Researcher: Which surface of the target, antibiotic biosynthesis monooxygenase from a Gammaproteobacteria bacterium, does this nanobody cover? Both chains are numbered sequentially, with no antibody scheme.

The target is: MIALLAKMSVVEGREAEFEAVMGELIASVRANEPGNKLYTLVKNDSGYTVMELYENQEALVAHGQSEHFRAAGPKFAGLLAGRPELQQFEVVA

The starting binder is: QVQLQESGGGLVQAGGSLRLSCAVSGITFSKADMYWYRQAPGKQRELVAIINSDGDIGYADSAKGRFTISRDNTKNTVYLQMDNLKPEDTAVYYCNAYINYRDYWGQGTQVTVSS

Computed backbone of the complex, before any changes:
């Protein structure tokens, strides 16, 4: 099982729009990716993070290649200040 | 060995046009998602336009109807056609490529729109 944290750099003042676009993507992941076990947006004082869990490497590759994920990228234009910062983890427990 | 080279920036009067180019080497360009960001003085960097490897395109609201992103996979180049330029479009424009969970950045090209 693979875990990811994706730190999102959101443009100030565009948080509500970012959350709306992210909510649509989250719904699509949950509906269409059986190999995804968690896909949720969280925040703290440092900003937004997407928390993700995948059954295996094949599930992670399927996520990155999915039509709904690739179609979502363009919708973030004007909402992000940079590429997401990804950290990948092996799930040990 | 990965290089992104932006060109086509400069000084232009309001209402004018510029075409930015970004030539890419050292990656399989046809599989890369390509982005244009900009950063105005004292402002946060923002994503202006995206064209992914499948050809899906998105624009920031400030760019819609005025800017056109395109790519030529035979020349490993992404373009940003900028029309009806406004002083608020003044910024350094950065090319970004994303492939294989890595991103690569150009050094940027200055666009200055005088009022």
């Amino acid at each position: 099982m693979i875990a990811l944290l994706a730190k999102m750099s959101v443009v100030e003042g565009r948080e509500a729009e970012f959350e709306a676009v992210m909510g649509e993507l989250i719904a699509s992941v949950r509906a269409n990716e059986p190999g995804n076990k968690l896909y949720t947006l969280v925040k703290n004082d440092s900003g937004y993070t997407v928390m993700e869990l995948y059954e295996n490497q094949e599930a992670l590759v399927a996520h990155g290649q999915s039509e709904h994920f690739r179609a979502a990228g363009p919708k973030f234009a004007g909402l992000l200040a940079g590429r997401p910062e990804l950290q990948q983890f092996e799930v040990v427990a | 060995q990965v290089q992104l080279q932006e060109s086509g920036g400069g000084l232009v009067q309001a209402g004018g046009s510029l075409r930015l180019s970004c030539a890419v080497s050292g990656i399989t360009f046809s599989k890369a998602d390509m982005y244009w960001y900009r950063q105005a003085p004292g402002k946060q960097r923002e994503l202006v336009a995206i064209i992914n490897s499948d050809g899906d395109i998105g624009y920031a609201d400030s760019a819609k109807g005025r800017f056109t992103i395109s790519r030529d996979n035979t020349k490993n180049t992404v373009y940003l056609q900028m029309d009806n330029l406004k002083p608020e479009d003044t910024a350094v424009y950065y090319c970004n490529a994303y492939i294989n969970y890595r991103d690569y950045w150009g050094q940027g090209t200055q666009v200055t729109v005088s009022s």

Modeller: It covers a helical stretch, the following loop and a neighbouring strand, with target R70 and R83 prominent. Every structure and binding outcome here is computed, not measured. Each candidate is compared with the parent, the best design so far.

Researcher: Binder D33 in CDR1 forms a salt bridge with target R70. Could D33K weaken the interaction?

Modeller: Yes, it likely weakens it greatly. No reliable pose emerges, perhaps because lysine turns attraction to the arginine into repulsion.

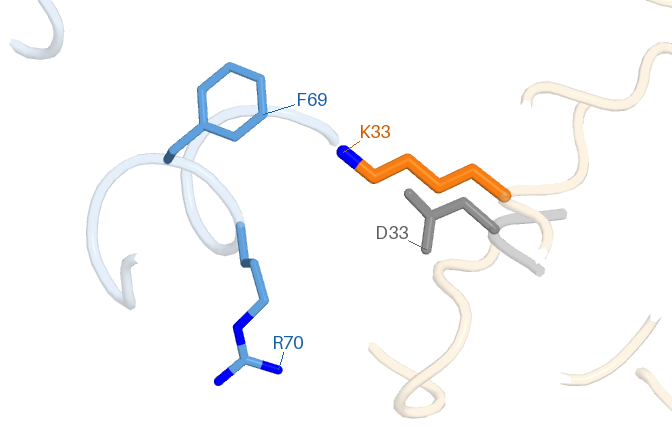
D33K near target F69 and R70, with the old side chain gray, the new one orange and target residues blue. Only one of the repeated predictions is pictured each time, with dashes for its possible hydrogen bonds; only those that persist from model to model count as bonds in the text.

Researcher: Binder N52 in CDR2 hydrogen-bonds to the backbone of target R70. What is the expected effect of N52P?

Modeller: It is expected to diminish binding sharply, leaving the pose uncertain. Proline cannot donate that hydrogen bond and may distort the loop.

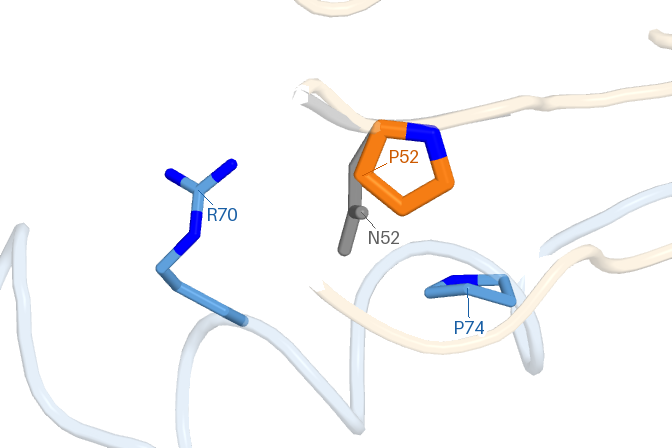
N52P, overlaid on the parent's pose, with target R70 and P74.

Researcher: Binder Y101 in CDR3 grazes target L60 and L86. Does Y101K bind more poorly, as my colleague thinks?

Modeller: Yes, far more poorly in the prediction, with no dependable placement. A charge probably suits those leucines less than an aromatic ring does.

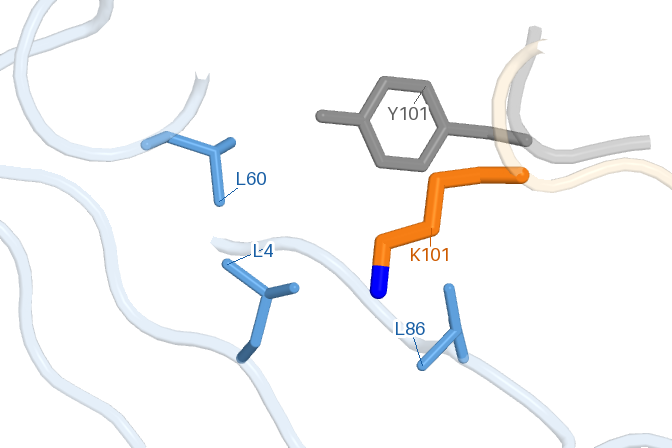
Y101K, overlaid on the parent's pose, with target L4, L60 and L86.

Researcher: Could D33V, replacing that salt-bridging aspartate near target R70, weaken the interaction?

Modeller: Yes, a large loss is predicted, again without a settled pose. Valine is neutral, so losing the acid may be enough, even without repulsion.

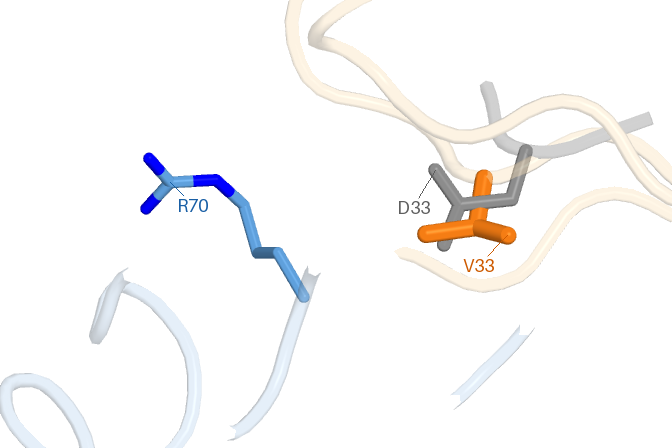
D33V beside target R70.

Researcher: Binder Y59 in CDR2 brushes target P74 and A77. What should Y59M do?

Modeller: It is expected to enhance binding, and this candidate becomes the parent. Methionine only brushes target A77, so the contacts don't explain the gain.

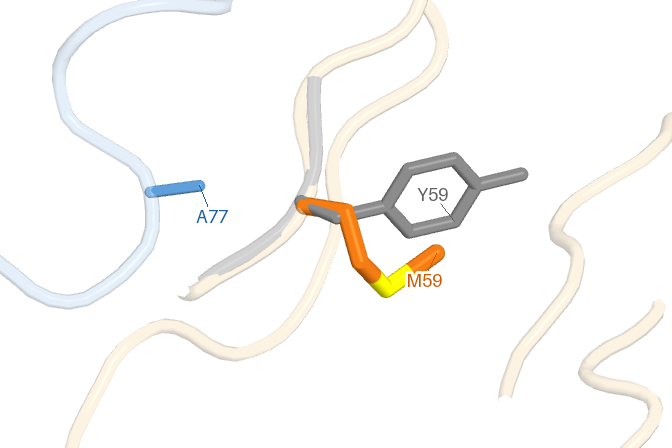
Y59M beside target A77.

Researcher: Binder D54 in CDR2 also forms a salt bridge with target R70. Is D54Q a poorer binder than the parent?

Modeller: Yes, it is predicted to be. Glutamine hardly reaches the arginine, and polarity without charge seems an inadequate substitute.

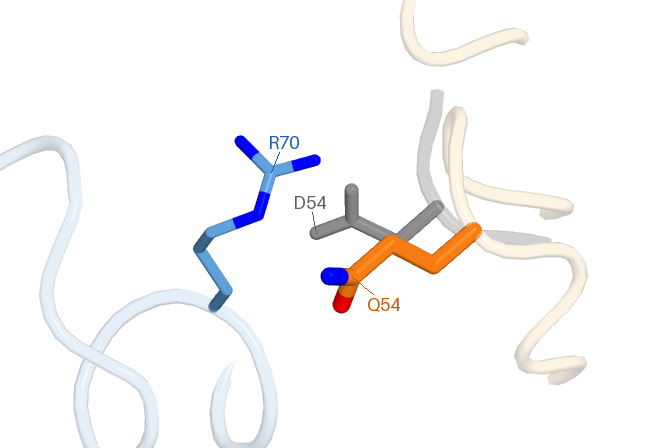
D54Q beside target R70.

Researcher: Binder D103 in CDR3 rests against target R83. Could D103P weaken the interaction?

Modeller: Yes, it likely does. Proline makes little contact with that arginine, and binder Y37 loses its packing against target A81. The rigid ring may constrain CDR3 awkwardly.

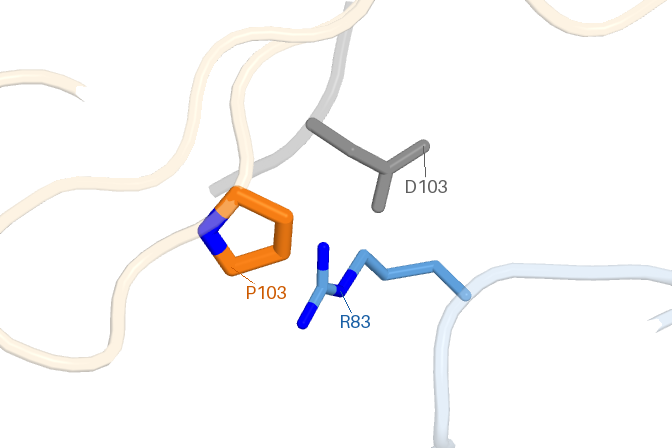
D103P beside target R83.

Researcher: Binder I57 in CDR2 skims target P74. What is expected from I57F?

Modeller: Diminished binding is expected. Phenylalanine skims the same proline, so its bulk adds no packing, but the loss itself is unexplained.

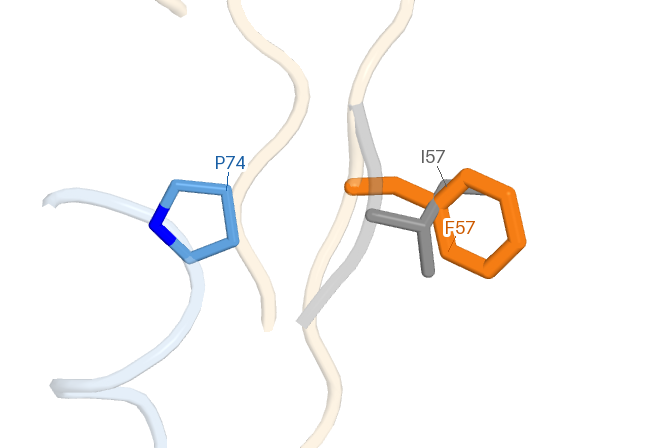
I57F beside target P74.

Researcher: Binder Y98 in CDR3 lies against target R83. Is my colleague right that Y98R binds more poorly?

Modeller: Yes, the predicted drop is large, and no pose is convincing. The replacement removes a ring and probably brings like charges together.

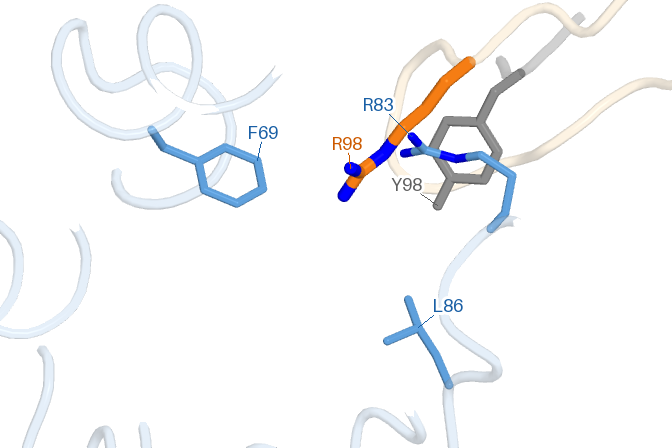
Y98R with target F69, R83 and L86.

Researcher: Could D54T, another replacement of the aspartate paired with target R70, weaken the interaction?

Modeller: Yes, it likely weakens it. Threonine, like glutamine, keeps only a faint contact, again suggesting that the negative charge matters.

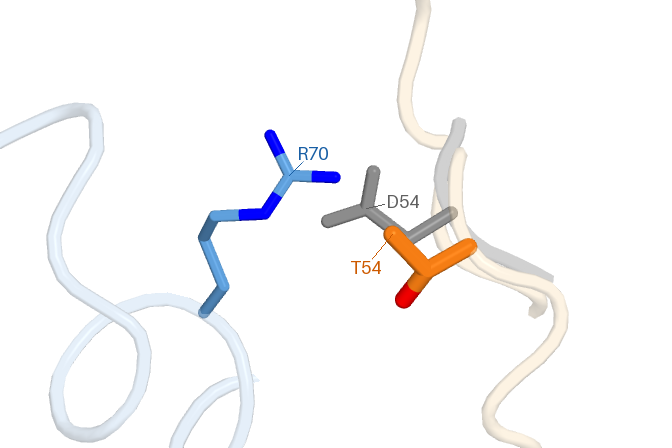
D54T beside target R70.

Researcher: The parent's M59 lightly touches target A77. What is the expected effect of M59F?

Modeller: It is expected to diminish binding, so methionine stays. The contact remains just as light. Both aromatics fare worse here, but the contacts don't say why.

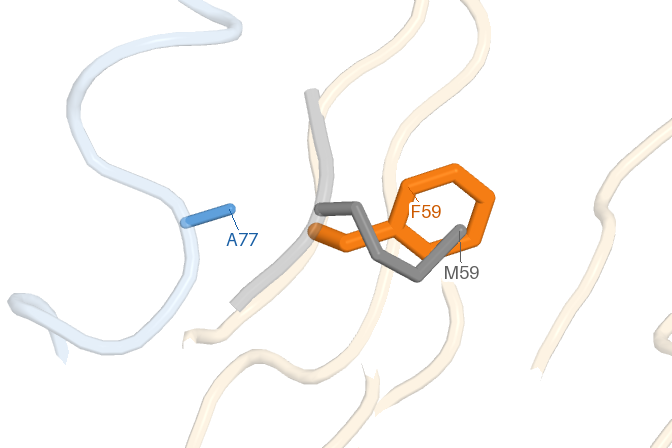
M59F beside target A77.

Researcher: Does Y98M, replacing the ring against target R83, bind more poorly than the parent?

Modeller: Yes, by prediction. Methionine finds no lasting contact. Binder Y37 now packs against target R83, while binder Y101 packs against target L4 and hydrogen-bonds to target E52, but these gains apparently cannot make up for the ring.

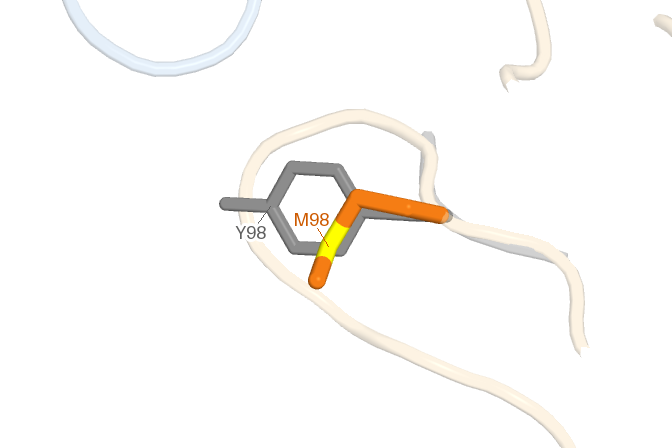
Y98M, with the parent overlaid on the new pose and no target residue close enough to draw.

Researcher: Binder I50 in CDR2 sits against target G73 and P74. Could I50T weaken the interaction?

Modeller: Yes, that is likely. Threonine keeps the proline contact but loses the glycine. Glycine leaves the helix surface exposed, and the larger, nonpolar isoleucine probably covers it better.

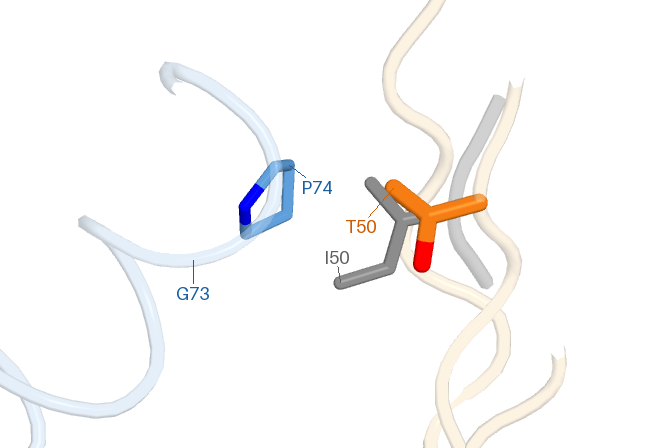
I50T with target G73 and P74.

Researcher: What is expected from Y98K, at the tyrosine that leans on target R83?

Modeller: Greatly diminished binding is expected, with no trustworthy pose. Both positive replacements fare worse than methionine, which suggests repulsion on top of losing the ring.

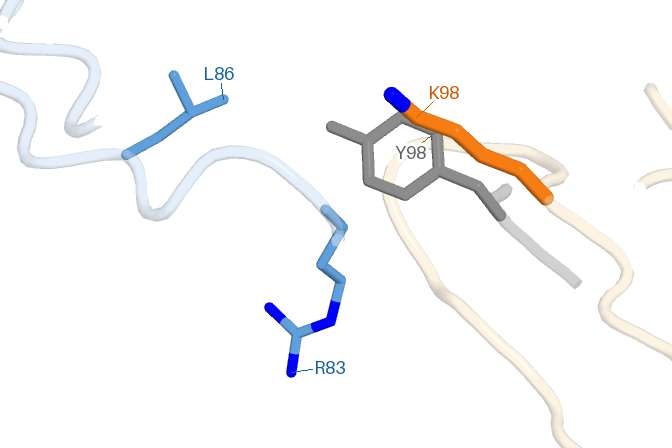
Y98K with target R83 and L86.

Researcher: Is I50N, replacing the isoleucine over target G73 and P74, a poorer binder?

Modeller: Yes, far poorer in the model, which cannot place it reliably. Asparagine lacks even threonine's methyl group and probably suits this nonpolar patch still less.

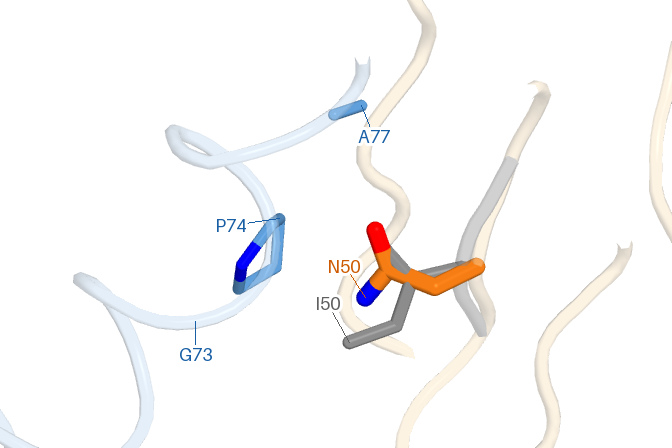
I50N, overlaid on the parent's pose, with target G73, P74 and A77.

Researcher: Could D103L, replacing the aspartate resting on target R83, weaken the interaction?

Modeller: Unlikely; it should strengthen it, and this candidate becomes the parent. Leucine packs against target P84 and L86, plausibly a good hydrophobic match.

The surroundings shift too. Binder Y35 loses its hydrogen bond and packing with target R83, and binder Y37 moves from target A81 to P84. Target G82 gains packing from binder Q44 and a backbone hydrogen bond with binder R45. This rearrangement may contribute to the gain.

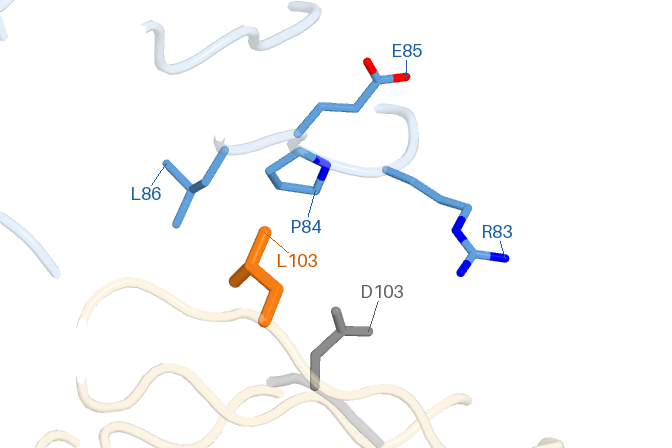
D103L with target R83, P84, E85 and L86.

Researcher: In this parent, binder Y101 packs against target L60 and hydrogen-bonds to the backbone of target L60 and G64. What should Y101W do?

Modeller: It is expected to have essentially no effect, so the parent stays. Tryptophan lies against target L60, V61 and G64, and the broader packing may offset the lost hydrogen bonds.

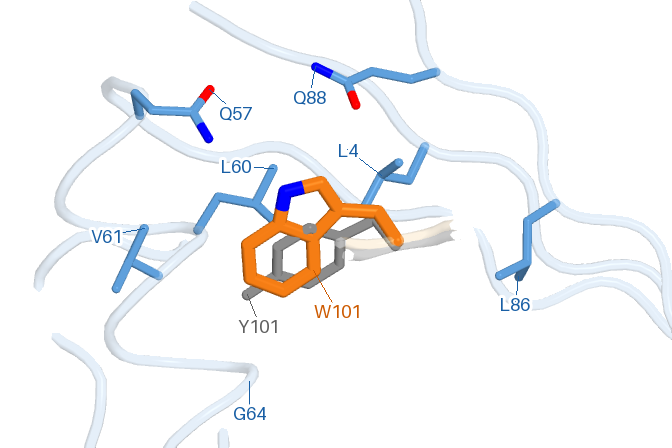
Y101W with target L4, Q57, L60, V61, G64, L86 and Q88.

Researcher: Y101F removes the hydroxyl from that same tyrosine at target L60 and G64. Does it bind more poorly, as my colleague thinks?

Modeller: No, it is predicted to bind more strongly and becomes the parent. Phenylalanine packs against target L4, L60 and H63. A plain ring may settle among these side chains better than tyrosine or the bulkier tryptophan.

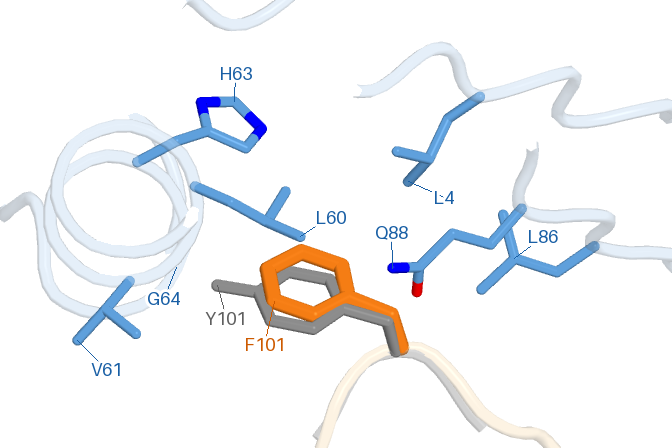
Y101F with target L4, L60, V61, H63, G64, L86 and Q88.

Researcher: Binder Y98 now rests against target F69 and L86. Could Y98G weaken the interaction?

Modeller: Yes, it likely does. Glycine holds no stable contact, presumably leaving that hydrophobic surface uncovered and perhaps loosening CDR3.

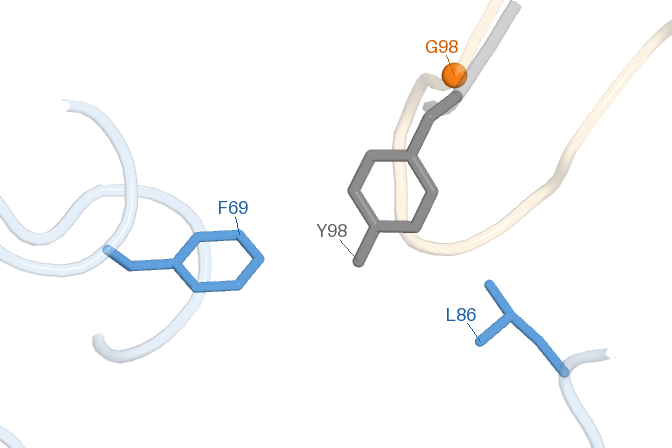
Y98G with target F69 and L86.

Researcher: Which design is best overall?

Modeller: The one carrying Y59M, D103L and Y101F. Its predicted binding is far better than the start's, and its interface is modelled with confidence.

Its sequence is: QVQLQESGGGLVQAGGSLRLSCAVSGITFSKADMYWYRQAPGKQRELVAIINSDGDIGMADSAKGRFTISRDNTKNTVYLQMDNLKPEDTAVYYCNAYINFRLYWGQGTQVTVSS

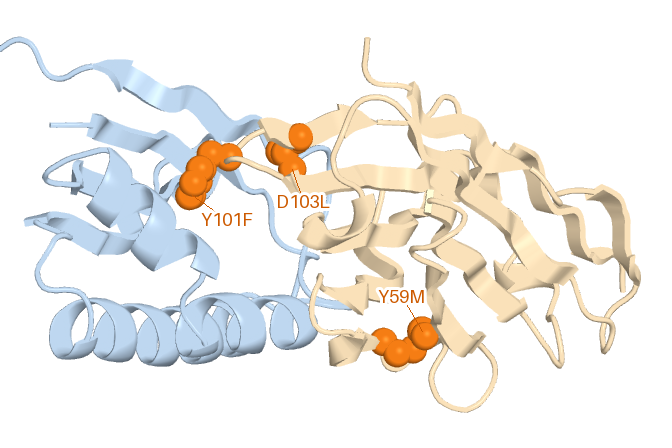
The final complex, with the target pale blue, the binder pale orange and side chains that differ from the start as orange spheres.

Researcher: What does this target want from a binder?

Modeller: The predictions favor hydrophobic packing from CDR3: Y98 against target F69 and L86, F101 against target L4, L60 and H63, and L103 against target P84 and L86. In CDR2 they favor nonpolar I50 over target G73 and P74, and methionine at 59 for unclear reasons.

At target R70 they favor an acid at binder 54 and the backbone hydrogen bond from binder N52. Binder D33 seems worth keeping, although its early salt bridge is not among the final contacts.

The framework also carries the modelled interface, though no candidate probes it. Binder R45 and L47 hydrogen-bond backbone to backbone with the target loop, binder Y37, Q44 and W105 add packing, and binder D61 pairs with target R14.

The predictions argue against positive charge at binder 33, 98 or 101, losing the acid at 33 or 54, polar residues at 50, proline at 52 or 103, phenylalanine at 57 or 59, and giving up the ring at 98.